Target, ribonuclease VapC: MIVLDTSALLDFLIGRPQKPRLLSRIAEDADLHAPHLIDVEALHALGRLVRTGVVSPERAAEARADAGSLTITRYPLGAMADRVWALRDNLSAYGASFVALAEALAAPLVTCDRRLARVSRHYVDVEAF

Starting minibinder: SALAEGFRISKKALEENPNDDDFVKKVVDRGIENMKKAGELTPPIKKRFRLFIKLLLRELREQ

Predicted structure:
Amino acid sequence: MIVLDTSALLDFLIGRPQKPRLLSRIAEDADLHAPHLIDVEALHALGRLVRTGVVSPERAAEARADAGSLTITRYPLGAMADRVWALRDNLSAYGASFVALAEALAAPLVTCDRRLARVSRHYVDVEAF
Amino acid sequence: SALAEGFRISKKALEENPNDDDFVKKVVDRGIENMKKAGELTPPIKKRFRLFIKLLLRELREQ
């Protein structure tokens, strides 16, 4: 059981070659959990990658289809709102949502965001890639 | 789980010969058959296995 954040989801789907352990981590123990927020944040981030020319529109369309093949248990943010608010001095609401879910599930947070990893280690087990 | 084991075995095999399409097909078919024999193959699990192999091959072939 892991909580997957948006950075790890996108790195997994886009297939950047510098993170081979991420693919193995997700594939070998793939009970994946995330807040529903991950869907909106992934669309926003992927849209930016296309607009800046980092990812082709074709690669982005493939990543979106592949995301549909990946099973992630999603959680409503309302149940975590008080904890997200309590974390506001140290984490964005986006980062705090993933941390709050990882706390509630007693599960590690898997991320490729090193700033999030550094702060989140104060609250939960973090596996940074 | 049969998915995790199937991926681990397939990864070892494909790391040695990622560019032989006939070999890749045999490895994938074997992994699916082993999950079926274990009684753990469902349409979602099969779809996830194929995705994981696709992403693995992309990584191996781009190095």
């Amino acid at each position: 059981m892991i909580v997957l954040d948006t950075s790890a989801l996108l790195d997994f789907l886009i297939g950047r070659p510098q993170k081979p352990r991420l693919l193995s981590r997700i594939a070998e123990d793939a009970d994946l959990h995330a807040p529903h927020l991950i869907d909106v944040e992934a669309l926003h981030a992927l849209g930016r990658l296309v607009r800046t020319g980092v990812v082709s529109p074709e690669r982005a369309a493939e990543a979106r289809a592949d995301a549909g093949s990946l099973t992630i248990t999603r959680y409503p943010l309302g149940a975590m709102a008080d904890r997200v608010w309590a974390l506001r001095d140290n984490l964005s609401a986006y980062g705090a949502s993933f941390v709050a879910l990882a706390e509630a599930l007693a599960a590690p947070l898997v991320t490729c965001d090193r700033r999030l990893a550094r702060v989140s280690r104060h609250y939960v087990d973090v596996e940074a890639f | 789980s049969a998915l995790a084991e199937g991926f681990r075995i397939s990864k070892k095999a494909l790391e040695e010969n990622p560019n032989d399409d006939d070999f890749v097909k045999k490895v994938v078919d074997r992994g699916i058959e082993n999950m079926k024999k274990a009684g753990e193959l469902t349409p979602p699990i099969k779809k996830r296995f194929r995705l994981f192999i696709k992403l693995l091959l992309r990584e191996l072939r781009e190095q």

The site is a hydrophobic patch formed by the target's Phe12, Leu23, Ala27 and Leu70, with the acidic Glu28 on one side and Glu62 and Asp66 on the other. From helix 3, the binder lays Phe52, Leu55 and Leu56 on this patch, with Leu51, Lys54, Arg58 and Glu59 around its edge. Helix 1 adds Ala4, Phe7 and Arg8. All structures and outcomes here come from a prediction model, so real binding may differ. Each mutation is in the binder and is judged against the baseline, the best design up to that point.

The first mutant, p.Lys54Leu, is computed to be strongly unfavorable. Lys54 forms salt bridges with the target's Glu62 and Asp66, and with leucine there the model cannot place the binder reliably. Leaving those carboxylates without a positive partner is the likely cause.

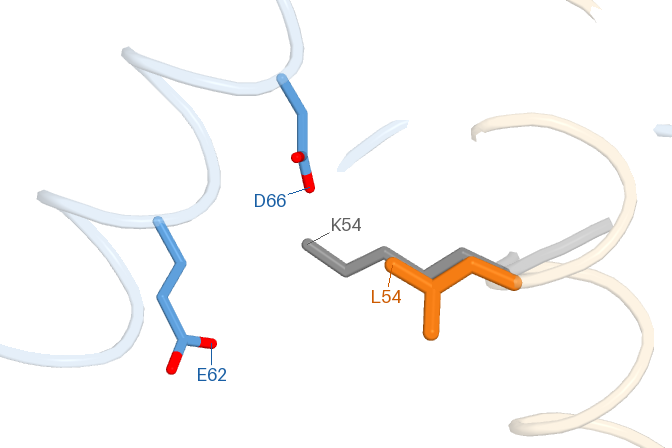
Close-up of p.Lys54Leu by the target's Glu62 and Asp66, with the old side chain gray, the new one orange and target residues blue. Here and below, any dashes link polar atoms that lie close in one sampled model; the text follows the consensus of the predictions, so the two can differ.

Together, p.Phe52Leu and p.Arg58Tyr are expected to make little difference. Leu52 keeps the target's Phe12 and Ala27 and trades Leu70 for Leu23. Arg58 hydrogen-bonds to the backbone of the target's Leu13 but sits near its like-charged Arg59, whereas Tyr58 rests on that arginine and hydrogen-bonds to the target's Glu62. Gains and losses may cancel, and the starting design stays.

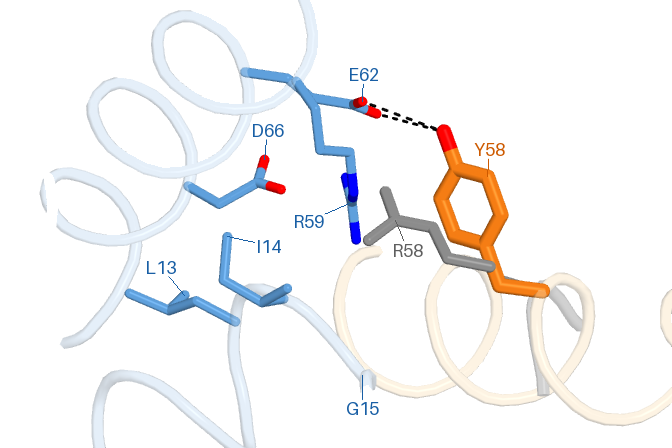
Close-up of p.Arg58Tyr with the target's Leu13, Arg59 and Glu62.

With p.Leu51Phe, the design is far less likely to bind, by the model. Leu51 fits against the target's Asp66 and Ser69, and the mutant has no dependable docked position. A rigid ring is probably too bulky for that space.

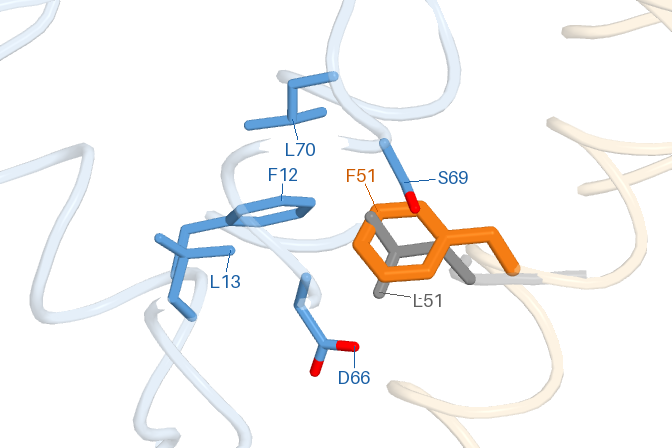
Close-up of p.Leu51Phe with the target's Asp66, Ser69 and Leu70.

The pair p.Phe52Met and p.Lys54Glu is expected to hurt badly. Again no convincing complex emerges. Methionine removes a ring from the hydrophobic patch, and glutamate brings negative charge toward the target's Glu62 and Asp66. The first mutant makes me suspect the charge reversal, although the effects cannot be separated.

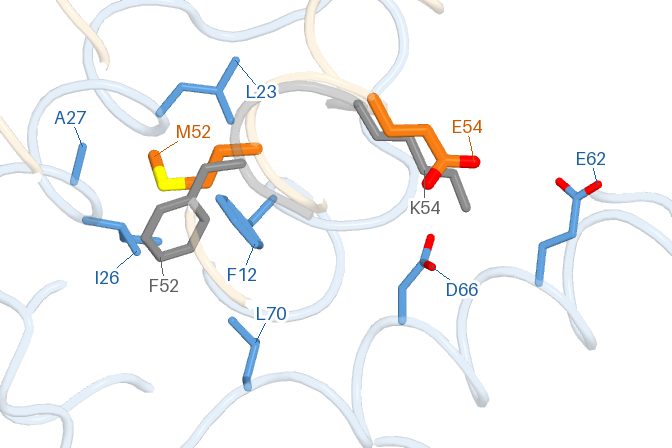
Close-up of p.Phe52Met and p.Lys54Glu with the target's Phe12, Leu70, Glu62 and Asp66.

Next, p.Glu59Tyr is computed to be highly favorable. The glutamate lies against the target's Pro20, and tyrosine covers Gln18 as well. Proline offers nothing to compensate a charge, so a largely nonpolar neighbor plausibly suits it better. Elsewhere, the binder's Arg48 reaches the target's Leu70, while its Arg58 loses the backbone hydrogen bond. This mutant becomes the baseline.

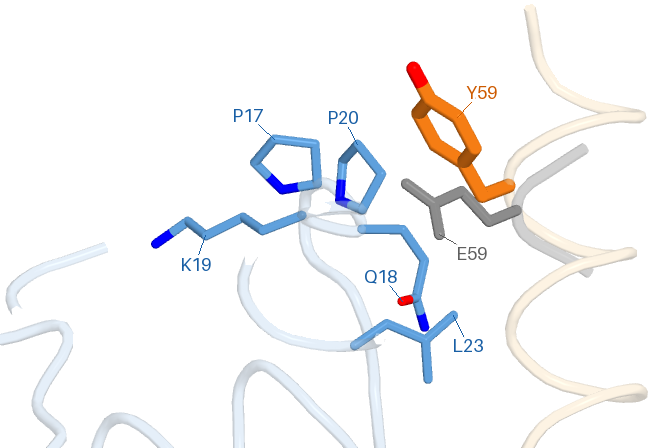
Close-up of p.Glu59Tyr with the target's Gln18, Pro20 and Leu23.

A large unfavorable effect is computed for p.Phe7Leu. Phe7 spans the target's Leu23 and Ala27, but leucine reaches only Ala27. The binder's Leu56 also leaves Leu23, and its Arg48 and Phe52 leave Leu70, suggesting that the ring helps seat both helices.

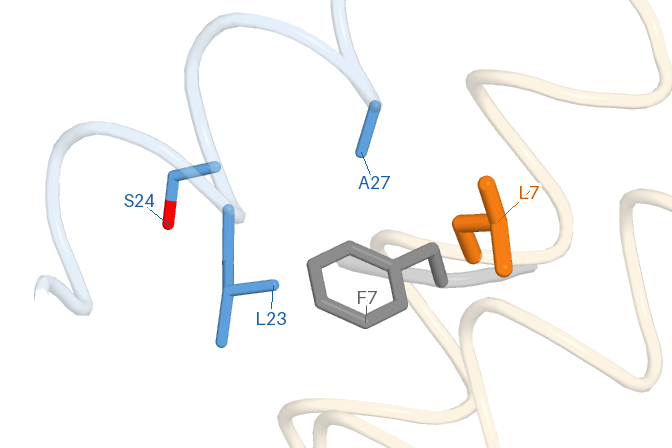
Close-up of p.Phe7Leu with the target's Leu23, Ser24 and Ala27.

The p.Leu3Ile mutant is less likely to bind, by the model. Neither side chain makes a lasting contact with the target, so the effect looks indirect. The binder's Ala4 comes away from the target's Glu28, and its Phe7 from Leu23, perhaps because a beta-branched residue shifts helix 1.

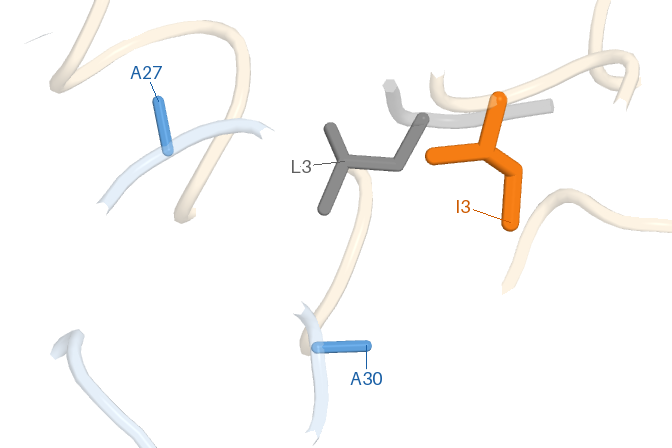
Close-up of p.Leu3Ile near the target's Ala27 and Ala30.

Combining p.Arg48Gln with p.Tyr59Ile is expected to help. Arg48 only leans on the target's Leu70, while Gln48 keeps that contact and hydrogen-bonds to both the backbone and side chain of Thr71. An amide, able to donate and accept, is a natural partner for such a loop. Ile59 retains the target's Gln18 and Pro20 and adds Leu23, and the binder's Leu3 now meets the target's Ala30. Either mutation could be responsible, and both join Tyr59's other inherited surroundings in the new baseline.

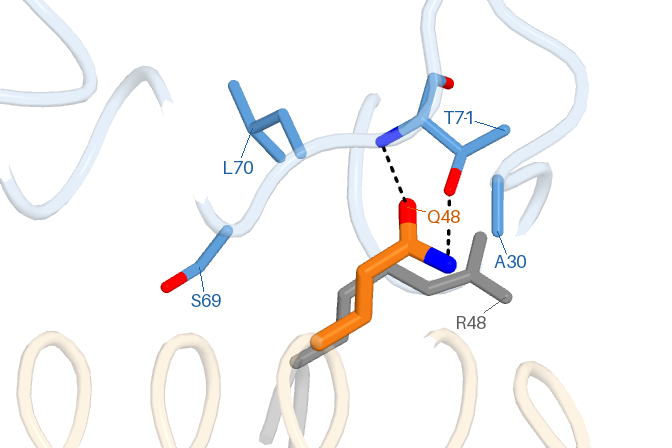
Close-up of p.Arg48Gln with the target's Ser69, Leu70 and Thr71.

For p.Glu62Gln, the computed effect is neutral. The binder's Glu62 touches and hydrogen-bonds to the target's Gln18, and glutamine does the same. The charge seems dispensable, but the baseline keeps its glutamate.

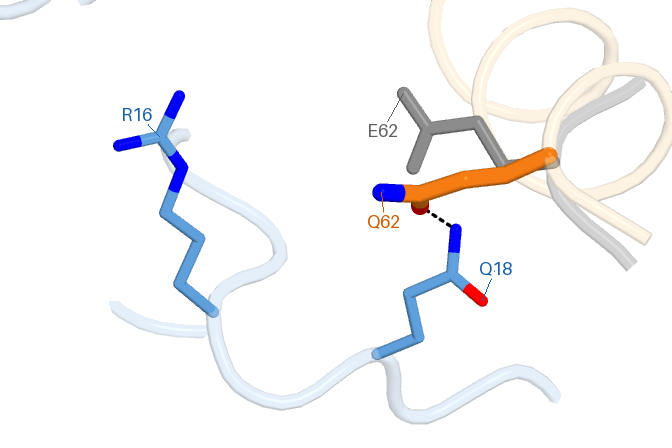
Close-up of p.Glu62Gln with the target's Arg16 and Gln18.

The charge reversal p.Glu16Lys is expected neither to help nor to hurt. This helix 1 position has no stable contact with the target before or after, and the mutation is not retained.

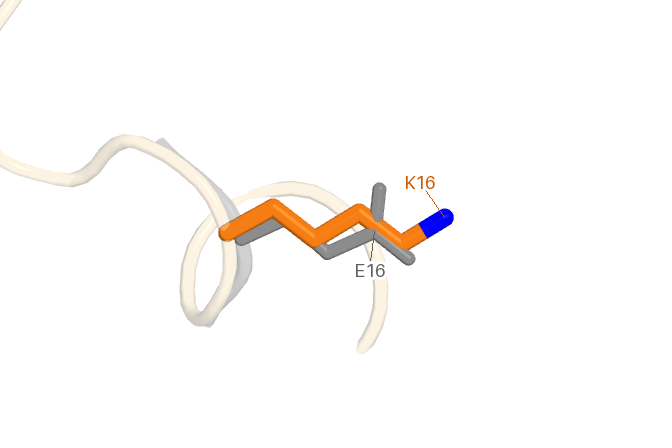
Close-up of p.Glu16Lys, with no target residue near enough to draw.

Another reversal, p.Arg58Asp, is computed to be unfavorable. In this baseline, Arg58 lies along the target's Arg59 and forms a salt bridge with its Glu62. Aspartate only grazes the target's Gln18, and the binder's Glu62 loses its hydrogen bond to that residue. Relieving the repulsion between arginines apparently does not make up for the lost contacts.

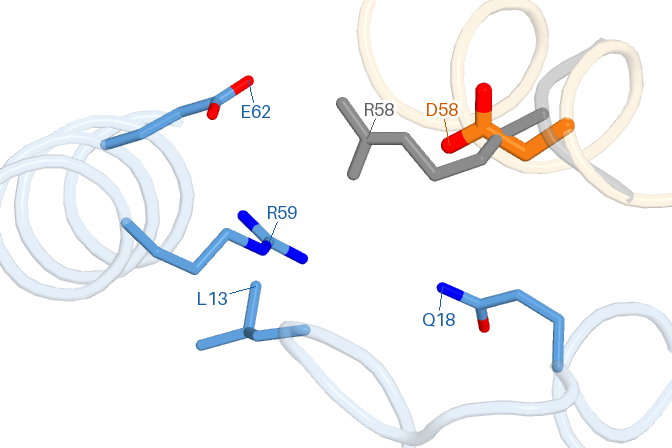
Close-up of p.Arg58Asp with the target's Gln18, Arg59 and Glu62.

With p.Leu55Met and p.Glu62Pro, the design is about as likely to bind as before, by the model. Met55 keeps leucine's contacts with the target's Phe12 and Leu23 and extends to Leu13 and Asp66, while Pro62 gives up the hydrogen bond to the target's Gln18. The changes may offset one another, or each may matter little. Neither is carried forward.

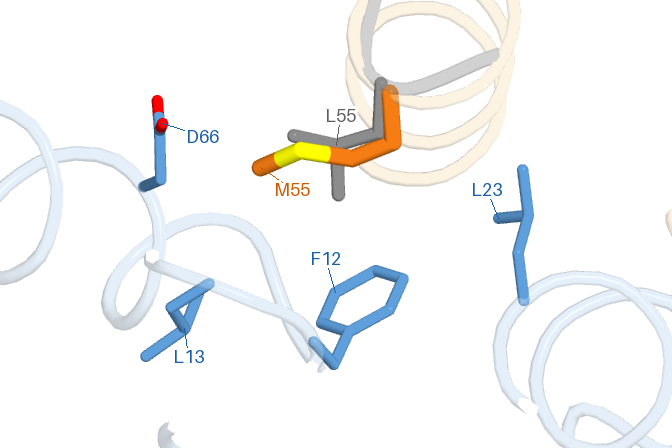
Close-up of p.Leu55Met with the target's Phe12, Leu13, Leu23 and Asp66.

The mutation p.Lys54Tyr is expected to hurt greatly. Tyrosine hydrogen-bonds to the target's Glu62, but lysine's salt bridges to that residue and Asp66 are gone, as is the one from the binder's Arg58. As with leucine and glutamate, the result points to a need for positive charge here.

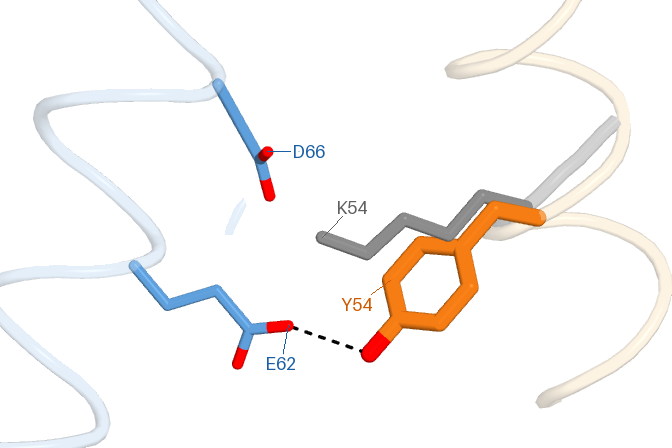
Close-up of p.Lys54Tyr with the target's Glu62 and Asp66.

Pairing p.Leu3Met with p.Phe52Leu makes binding less likely, by the model. Met3 only brushes the target's Ala30, where Leu3 sits snugly, and Leu52 again exchanges the target's Leu70 for Leu23. The binder's Gln48 loses a hydrogen bond and its packing with the target's Thr71, and its Ile59 slips off Leu23. Leu52 appeared earlier in a neutral pair, so it cannot simply take the blame.

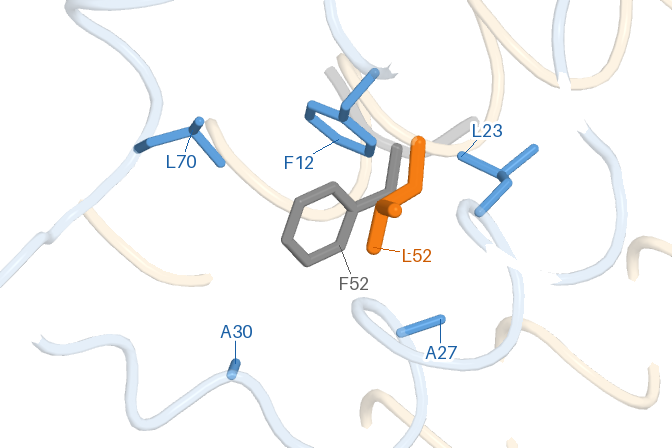
Close-up of p.Phe52Leu with the target's Phe12, Leu23, Ala27 and Leu70.

The model computes p.Ala4His to be unfavorable. Alanine just rests on the target's Glu28, whereas histidine also reaches Ala30 and hydrogen-bonds to the backbone of both. The binder's Leu3 is displaced from Ala30, so crowding may outweigh the new bonds, though the contacts do not fully explain the result.

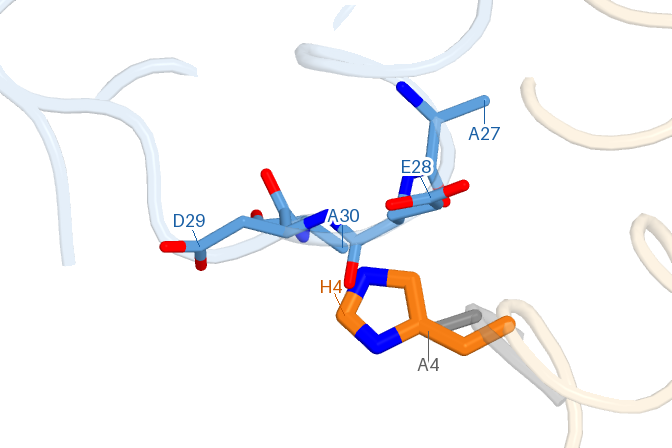
Close-up of p.Ala4His with the target's Glu28, Asp29 and Ala30.

Little change is expected from p.Arg8Lys. Lysine stays against the target's Glu28 without forming arginine's salt bridge, which suggests that this ion pair is not critical. Arg8 remains in the baseline.

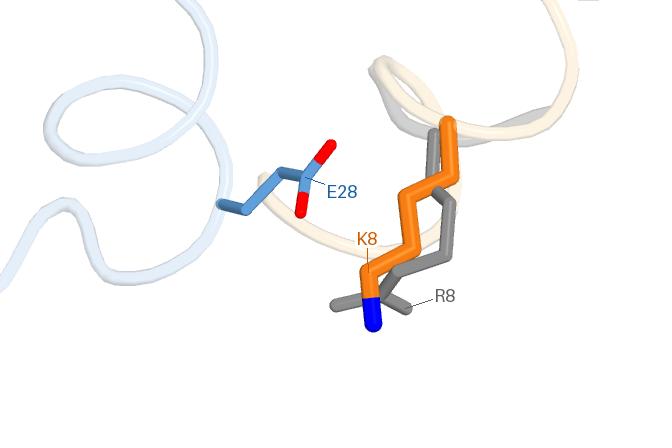
Close-up of p.Arg8Lys with the target's Glu28.

The double mutant with p.Lys46Glu and p.Arg58Glu is expected to hurt. Position 46 stays clear of the target either way. Glu58 hydrogen-bonds to the target's Gln18, but it replaces the salt bridge to the target's Glu62 with a repulsive pairing. The binder's Lys11 gains bonds to the target's Ser24 and Glu28, without rescuing the design. The aspartate mutant makes position 58 the likelier cause.

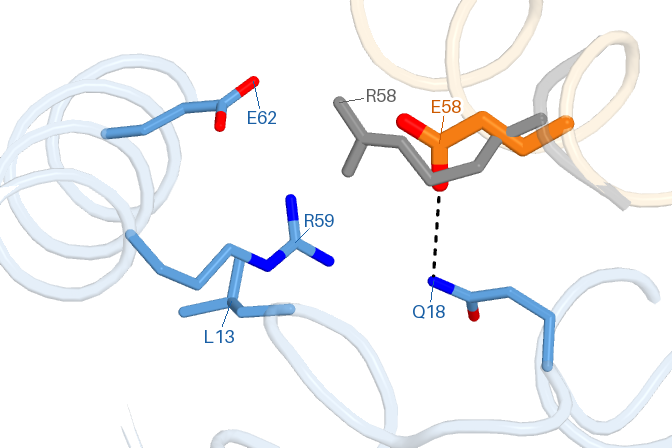
Close-up of p.Arg58Glu with the target's Gln18, Arg59 and Glu62.

The best design overall carries p.Arg48Gln and p.Glu59Ile. Its interface is modelled with confidence, and it is predicted to be far more likely to bind than the starting sequence.

Final minibinder: SALAEGFRISKKALEENPNDDDFVKKVVDRGIENMKKAGELTPPIKKQFRLFIKLLLRILREQ

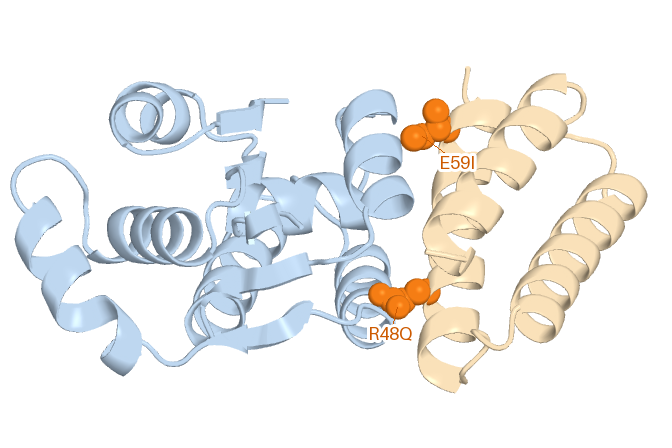
The whole final complex, with the target pale blue, the binder pale orange and the side chains that differ from the start as orange spheres.

The predictions favor a binder that covers the target's Phe12, Leu23, Ala27 and Leu70 with well-fitted hydrophobic side chains: a ring at binder position 7, supported by Phe52, Leu55 and Leu56. They favor a positive charge at binder position 54, facing the target's Glu62 and Asp66, and arginine over an acid at 58. At the edges, they prefer tyrosine or isoleucine to glutamate at binder position 59, against the target's Pro20. Glutamine at 48 pairs well with the target's Thr71, although it was only tested together with Ile59. Binder positions 8, 16 and 62 appear tolerant of the changes tried. By the model, the things to avoid are losing Lys54, shrinking Phe7, making position 58 acidic, replacing Leu3 with isoleucine, and adding bulk at Leu51 or Ala4.